# Nanobody mutations against Actinomycetes ornithine carbamoyltransferase, trial by trial

The target is ornithine carbamoyltransferase from Actinomycetes, and the binder is a nanobody. Residues are numbered sequentially along each chain as shown.

Target sequence: MTRHFLRDDDLSPPEQAEILQLAAELKKDPLSHRPLEGPRGVAVIFDKTSTRTRFSFEMGIAQLGGHAVVVDARSTQLGRDETLGDTAKVLSRYVDAIVWRTFGQDRLTAMAAAATVPVVNALSDQFHPCQVLADLQTITERKGSLPGLKLSYFGDGANNMAHSLLLGGATAGIHVTIAAPGTFAPTTRCGSPPKGAPRPPARP

Starting nanobody: QVQLQESGGGLVQAGGSLRLSCVASGRPVSDLPNVWFRQAPGKERKFVAAIYGDDTDYAESVKGRFTISRDNAKNTVHLQMNSLKPEDTAVYYCHSEDDPTYYQYWGKGTQVTVSS

The two are predicted to dock like this:
């Protein structure tokens, strides 16, 4: 019942296209859609905070009519004696959505399993789905249409951006190629993470 | 560019202890989040512990048994693992990431094997 956004293929191709169209409308007129008006509360949790990311979510949520409750994990008592499931239940009582930048994808999965409100992955070790939506928006602005495009990513094929670009690009109908350094692709010596979970199947 | 090298893994009996080290180069460990993950054979990689600034965090399965710490003078992060169980058997990876580039740094891993 509750929908989450933990990885790029949590969106169907029509849903992704709808979000990209909405993002284009909001870029032209940031106040044109106010789905969080009320205001509805959104918890924004950072295991590692940055000023730019914090401002981006705070202002984005405010422009949608909502109120961001920014929680620096280092300063909160919520997780000290509680499981992630208990934290998810508590937050679900006070906010309408949870945005979380954390290190482990498994922690996002645990949060989402217990939450009764949407959980959104702001960044994890395996996926960076919100960034890929922004990348797809930029590509659309420059190329006009996504299906059928060919895209090459040069870098570590096992990192979160490569994983998300493969999933999110495939959802958009893009033929994505990961061009990792050939002599280093089978080794972790290049700072690559271990191979992640099997890739989710592409969805037409 | 940051490079991470783990050490301290090995074979230990259940109930025993090990201390893992992750030596960083390229940037001070005080400037980056430092994270331990582990991956058992055939399983997905899982979060173990993190330290960033003065804050620490632990997976529920290791709370009270594992302690993450940082030695800034040696540019090293440690994971003290006590009361080890066979289910702690895994390759342990040291991890960090850089903002705003989001580039991830991984060590090669160190094997921890806990015999029953």
């Amino acid at each position: 019942m509750t929908r989450h956004f933990l990885r790029d293929d949590d969106l169907s191709p029509p849903e992704q296209a709808e979000i990209l169209q909405l993002a284009a409308e909001l870029k032209k007129d940031p106040l044109s859609h106010r789905p969080l008006e009320g205001p509805r509360g959104v918890a924004v949790i950072f295991d590692k905070t940055s000023t730019r990311t914090r401002f981006s979510f705070e202002m984005g949520i405010a422009q949608l009519g909502g109120h961001a409750v920014v929680v620096d994990a280092r300063s909160t008592q919520l997780g000290r004696d509680e499981t992630l499931g208990d934290t998810a239940k508590v937050l679900s009582r006070y906010v309408d959505a949870i945005v979380w930048r954390t290190f482990g994808q498994d922690r996002l999965t645990a949060m989402a399993a217990a939450a009764t409100v949407p959980v959104v992955n702001a960044l994890s070790d395996q996926f960076h789905p919100c960034q890929v939506l922004a990348d797809l928006q930029t590509i659309t602005e420059r190329k006009g249409s996504l299906p059928g495009l060919k895209l090459s990513y040069f870098g570590d094929g096992a990192n979160n951006m490569a994983h998300s670009l493969l999933l999110g690009g495939a959802t958009a109908g893009i033929h994505v190629t990961i061009a990792a350094p050939g002599t280093f692709a089978p080794t972790t010596r290049c700072g690559s993470p271990p191979k992640g979970a099997p890739r989710p199947p592409a969805r037409p | 560019q940051v490079q991470l090298q783990e050490s301290g893994g090995g074979l230990v009996q259940a109930g025993g202890s090990l201390r893992l080290s992750c030596v960083a180069s390229g940037r001070p460990v005080s400037d980056l989040p430092n994270v331990w993950f582990r991956q058992a054979p055939g399983k997905e990689r899982k979060f173990v512990a993190a330290i960033y600034g003065d804050d620490t965090d632990y997976a529920e399965s290791v709370k009270g048994r594992f302690t993450i710490s940082r030695d800034n003078a040696k540019n090293t992060v440690h994971l003290q693992m006590n009361s080890l169980k066979p289910e702690d058997t895994a390759v342990y990876y040291c991890h960090s990431e850089d903002d705003p580039t989001y580039y991830q740094y991984w060590g090669k891993g160190t094997q921890v094997t806990v015999s029953s």

The structures and the outcomes here are all computed: a structure prediction model judged each change in binding, and nothing was measured in the lab.

## Trial 1: Y102D

Y102D, in CDR3 of the nanobody, ranked far better than the starting design and became the new parent. The original Y102 rested against L123, in a loop of the target. D102 kept that contact and added salt bridges with the target's K48 and R101. The likely reason is charge: an acidic side chain suits a spot with two basic residues nearby, and a neutral tyrosine cannot pair with them in that way. The binder also settled into a somewhat different pose, and its E97 now packed against the target's F103, so the gain may not come from residue 102 alone.

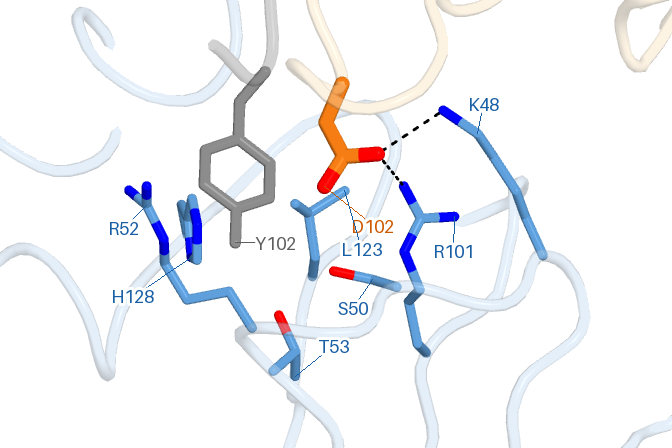
Close-up of Y102D with the old side chain in gray, the new one in orange and target residues, including K48, R101 and L123, in blue. These views use one predicted model apiece and draw its polar contacts as dashes; only those that persist from model to model count as bonds in the text.

## Trial 2: E97H

E97H, also in CDR3, came out far behind the parent in the prediction, so the parent stayed as it was. E97 had formed salt bridges with the target's K48 and R101 and packed against K48 and F103. H97 kept only a marginal contact with R101. Nearby, the binder's D99 picked up a salt bridge with R101 and D102 gained a hydrogen bond to H128, but D102 lost its salt bridge with K48 and the backbone of D98 lost a hydrogen bond to K48. Histidine lacks glutamate's dependable negative charge, which probably makes it a poor partner for this basic patch.

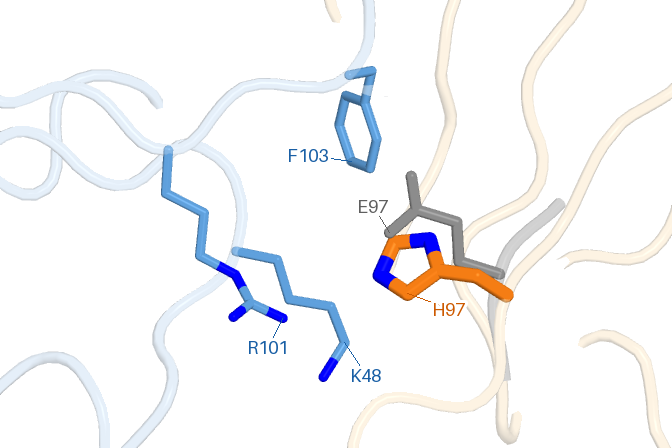
Close-up of E97H with the target's K48, R101 and F103.

## Trial 3: P33A

P33A, in CDR1, was predicted to improve binding, and it was carried forward into the parent. P33 had packed against the target's K48 and F103, and the smaller A33 still did. The visible gains were at a neighbor in CDR2: the side chain of Y52 now made a hydrogen bond to the backbone of the target's D47 and packed against D47 and F103. In exchange, E97 gave up its salt bridge with K48 while keeping the one with R101. One plausible reading is that trimming proline to alanine eased the fit around F103 without giving up the nonpolar contact.

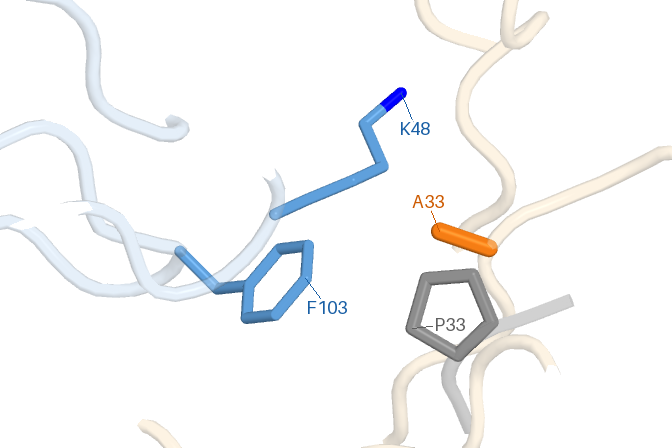
Close-up of P33A with the target's K48 and F103.

## Trial 4: V35I

V35I, another CDR1 mutation, was predicted to destabilize the complex by a large margin, and it was dropped. Both V35 and I35 packed against the target's F103, so the direct contact survived. What changed was the pose, and with it two CDR3 hydrogen bonds disappeared: one from Y103 to the target's N159 and one from the Q104 side chain to the backbone of S124. Isoleucine is only slightly larger than valine, but that extra bulk may have been enough to disturb a tightly packed spot.

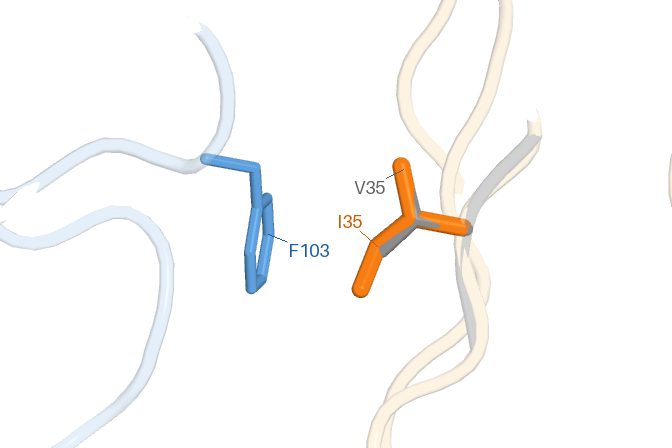
Close-up of V35I with the target's F103, the old binder laid onto the new pose.

## Trial 5: D102Q

D102Q returned to the CDR3 position changed in the first trial, and it ranked far worse than the parent, which was kept. D102 had paired with the target's K48 and R101 while touching L123. Q102 still packed against L123 and gained a hydrogen bond to H128, but both salt bridges were gone. Glutamine is polar but uncharged, so the loss of negative charge beside two basic residues is the likeliest cause. The pose shifted as well, and the contacts of E97 with F103 and Y103 with N159 were lost, so some of the drop may lie outside this position.

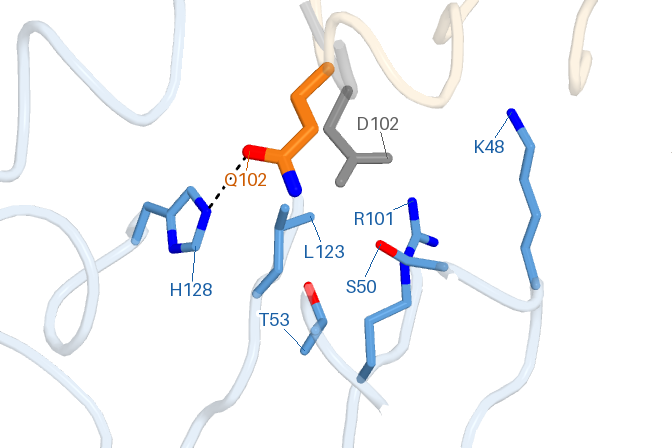
Close-up of D102Q with target residues including K48, R101, L123 and H128.

## Trial 6: A50V

A50V, in CDR2, made practically no difference to the predicted binding, and the parent was retained. Alanine and valine both packed against the target's F103, so this spot seems to accept a little more nonpolar bulk. Y52 lost its hydrogen bond to the D47 backbone and its packing on D47 and F103, while D99 gained packing on K48. Those Y52 contacts were the ones that had appeared with P33A. Losing them here at no clear cost suggests they may not explain much of that earlier gain.

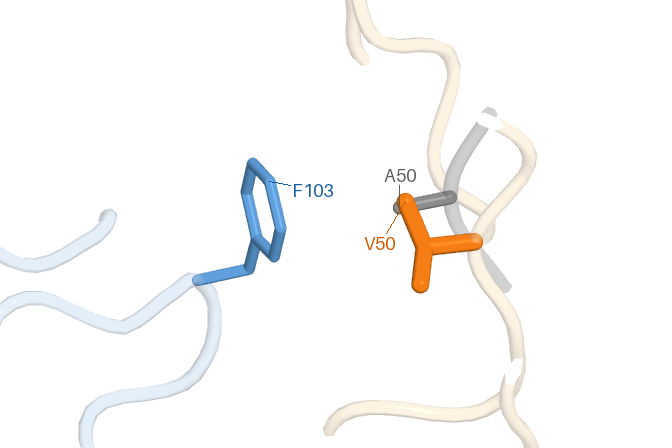
Close-up of A50V with the target's F103.

## Trial 7: A33N

A33N, back in CDR1, came out far behind the parent in the prediction and was not kept. N33 packed against the same two target residues as A33, K48 and F103, so a simple list of neighbors misses the problem. The only contact lost was the hydrogen bond between the binder's Y103 and the target's N159. A reasonable inference is that a polar amide is less at home against the aromatic ring of F103 than alanine's small nonpolar methyl group.

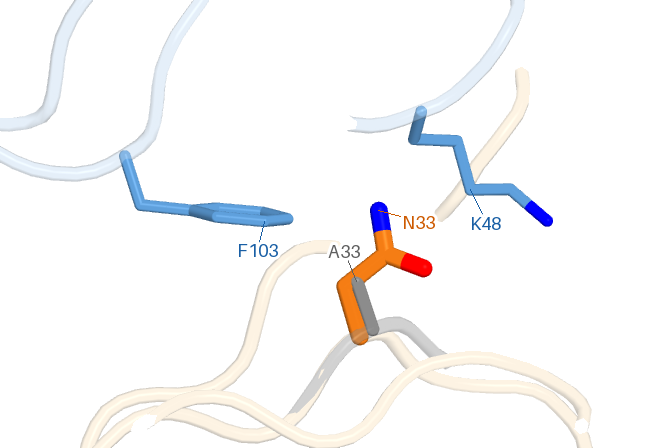
Close-up of A33N with the target's K48 and F103.

## Trial 8: E97K

E97K reversed the charge at this CDR3 position and was predicted to impair binding severely, leaving the parent unchanged. E97 had formed a salt bridge with the target's R101 and packed against F103; K97 instead placed a positive charge close to R101. Repulsion between like charges is the probable reason. The pose shifted too. D99 switched its salt bridge from K48 to R101, D102 lost its salt bridge with K48, and the hydrogen bond from Y103 to N159 was lost.

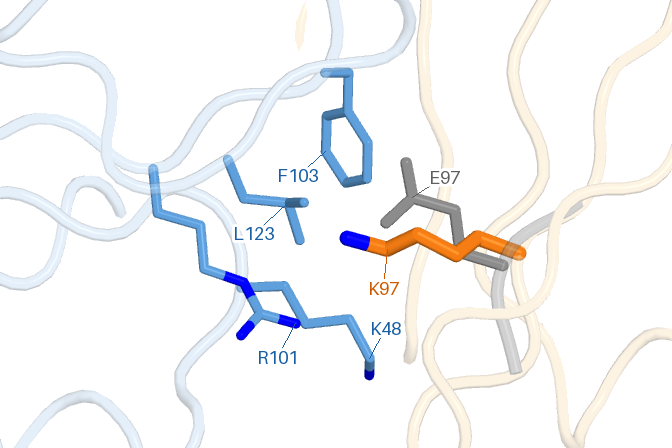
Close-up of E97K with the target's K48, R101, F103 and L123.

## Trial 9: E97D

E97D kept the negative charge but shortened the side chain, and it ranked worse than the parent, which stayed in place. D97 no longer made the salt bridge with the target's R101 or the packing contact with F103; its backbone formed a hydrogen bond to K48 instead. Elsewhere, D99 lost its salt bridge with K48, and Y103 its hydrogen bond to N159. Charge alone therefore did not seem to be sufficient here: the shorter aspartate probably reaches R101 less well than glutamate does.

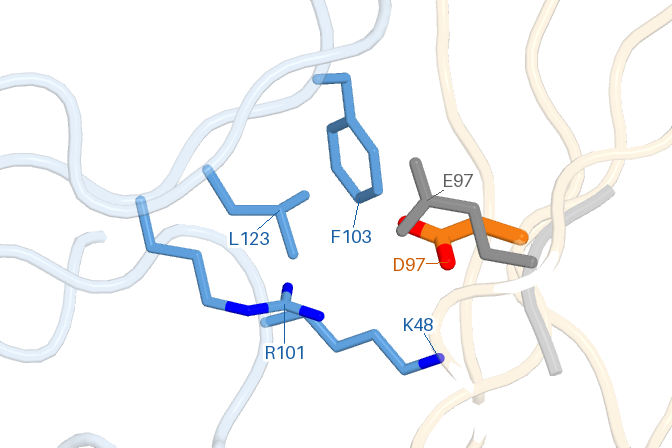
Close-up of E97D with the target's K48, R101, F103 and L123.

## Trial 10: Q104G

Q104G, near the end of CDR3, was predicted to weaken the complex and was not carried forward. The side chain of Q104 had made hydrogen bonds to the backbone of the target's S124, D125 and N160, and had packed against D125 and N160. G104 has no side chain to do any of this, and only the hydrogen bond from its own backbone to N159 remained. Losing those polar contacts is the simplest explanation. Y52 also lost its contacts with D47 and F103, though the same loss had cost little with A50V.

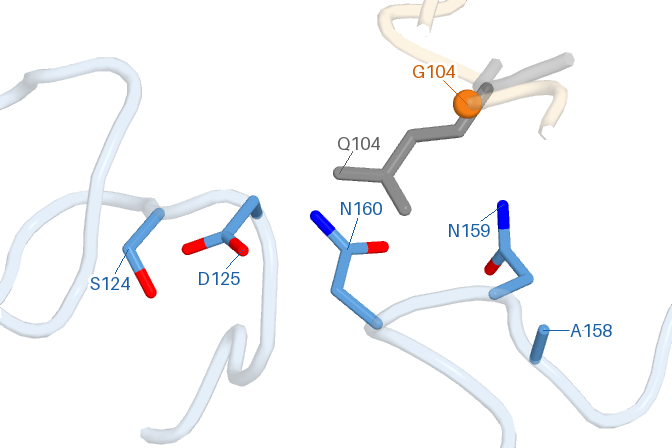
Close-up of Q104G with target residues including S124, D125, N159 and N160.

## Trial 11: P100D

P100D, in the middle of CDR3, ranked about level with the parent, which was kept. Neither P100 nor D100 made a steady contact with the target, which fits the lack of effect. The hydrogen bond from Y103 to N159 was lost all the same, so its absence need not carry a noticeable predicted penalty.

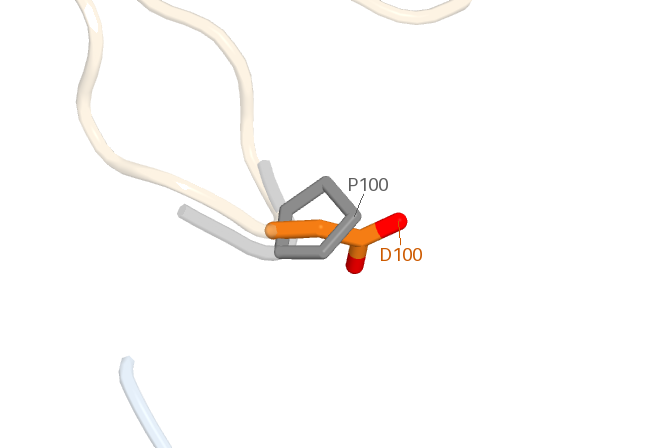
Close-up of P100D, where no target residue is close enough to be drawn.

## Trial 12: D102F

D102F put an aromatic side chain at the CDR3 position that had held tyrosine at the start. It came out behind in the prediction, and the parent stood. F102 still packed against the target's L123, but the salt bridges with K48 and R101 were gone. As with glutamine, keeping the L123 contact did not make up for the missing charge, which again looks like the main reason.

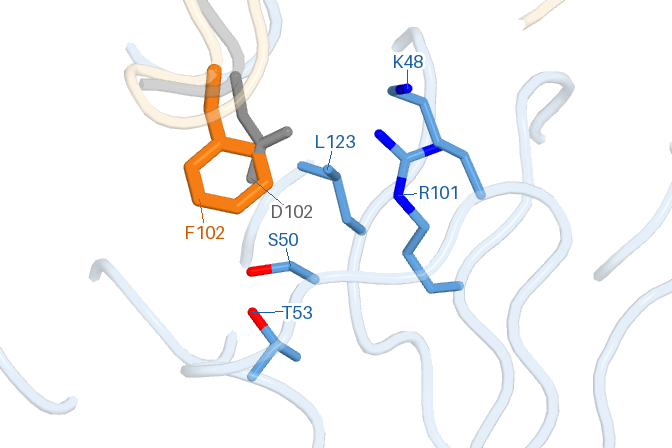
Close-up of D102F with target residues including K48, R101 and L123.

## Trial 13: E97F

E97F replaced the CDR3 glutamate with a large aromatic residue and was predicted to destabilize the complex strongly, so it was set aside. F97 packed against the target's R101, F103 and L123, more neighbors than E97 had packed against, but it could not form the salt bridge with R101. The pose shifted, D99 and D102 both lost their salt bridges with K48, and D102 lost its contact with L123. Extra nonpolar contact seems a poor trade for charge pairing here.

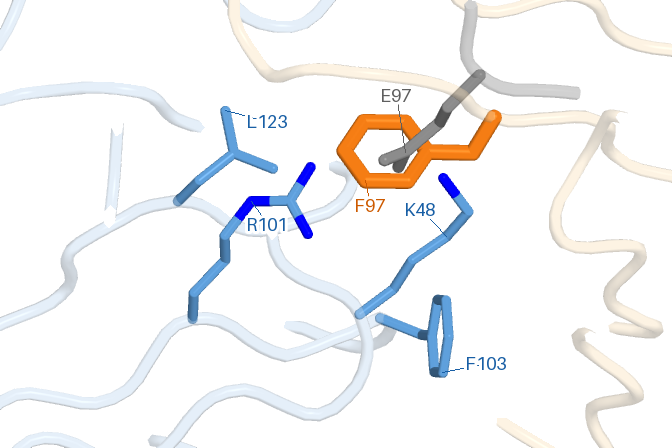
Close-up of E97F with the target's K48, R101, F103 and L123.

## Trial 14: D55G

D55G, in CDR2, left the predicted binding about the same, and the parent was retained. D55 had packed against the target's R74 and formed a salt bridge with it. G55 lost that charge pairing, but its backbone made a hydrogen bond to R74, and Y52 now packed there as well. These replacement contacts may have offset the loss.

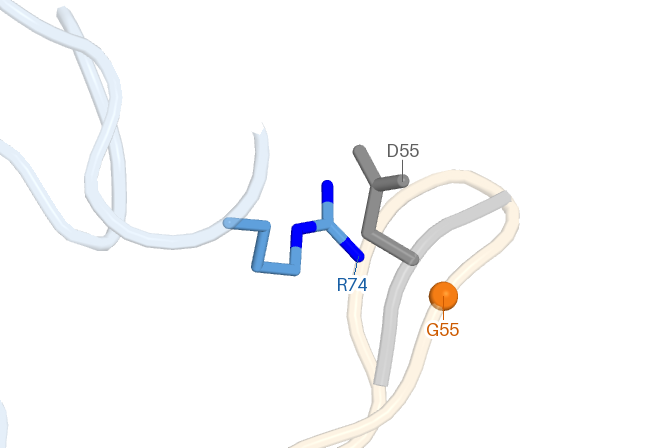
Close-up of D55G with the target's R74.

## Trial 15: E97H

E97H was tried again, this time with A33 in the background, and it again ranked far worse than the parent, which remained unchanged. H97 only grazed the target's R101, F103 and L123, and the salt bridge with R101 was gone. D99 formed a salt bridge with R101, but D102 lost its own with K48. As before, the likely reason is the loss of glutamate's reliable negative charge.

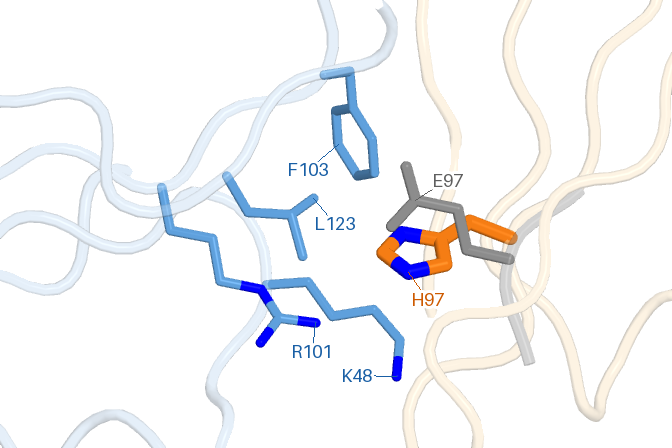
Close-up of E97H in the A33 background with the target's K48, R101, F103 and L123.

## The overall best

The best design carries two mutations from the start, Y102D and P33A. Together they ranked far better than the starting nanobody, and the predicted interface is confident.

Final nanobody: QVQLQESGGGLVQAGGSLRLSCVASGRPVSDLANVWFRQAPGKERKFVAAIYGDDTDYAESVKGRFTISRDNAKNTVHLQMNSLKPEDTAVYYCHSEDDPTDYQYWGKGTQVTVSS

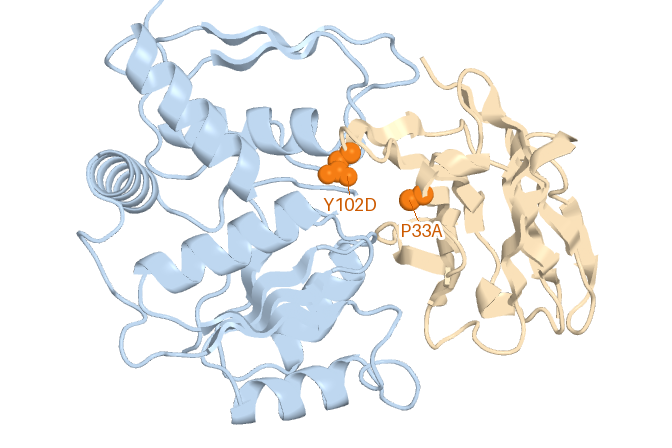
The whole final complex, with the target in pale blue, the binder in pale orange and the side chains that differ from the start as orange spheres.

## What this target wants from a binder

The predictions favor acidic CDR3 side chains facing the target's basic patch at K48 and R101. At position 102, aspartate outranked tyrosine, glutamine and phenylalanine, although the pose shifted in some of those comparisons. At position 97, glutamate was best: shortening it to aspartate hurt, and histidine, lysine and phenylalanine hurt far more. Both charge and length appear to matter there.

Around the target's F103, they favor small, nonpolar side chains. Alanine did better than proline or asparagine at 33, valine far better than isoleucine at 35, and alanine and valine were about equal at 50. Extra bulk is therefore risky at 35 but tolerated at 50.

Position 104 favors glutamine, whose side chain can hydrogen-bond to the backbone of S124, D125 and N160; glycine gives that up. Positions 55 and 100 look more permissive, each having accepted the one substitution tried.

Other modelled contacts, such as the salt bridges of the binder's R45 with D125 and D57 with R107, were never tested by mutation, so keeping them is a cautious default. What to avoid is clearer: positive or neutral side chains in place of E97 or D102, a polar one at 33, and any assumption that preserving a packing contact preserves the predicted binding.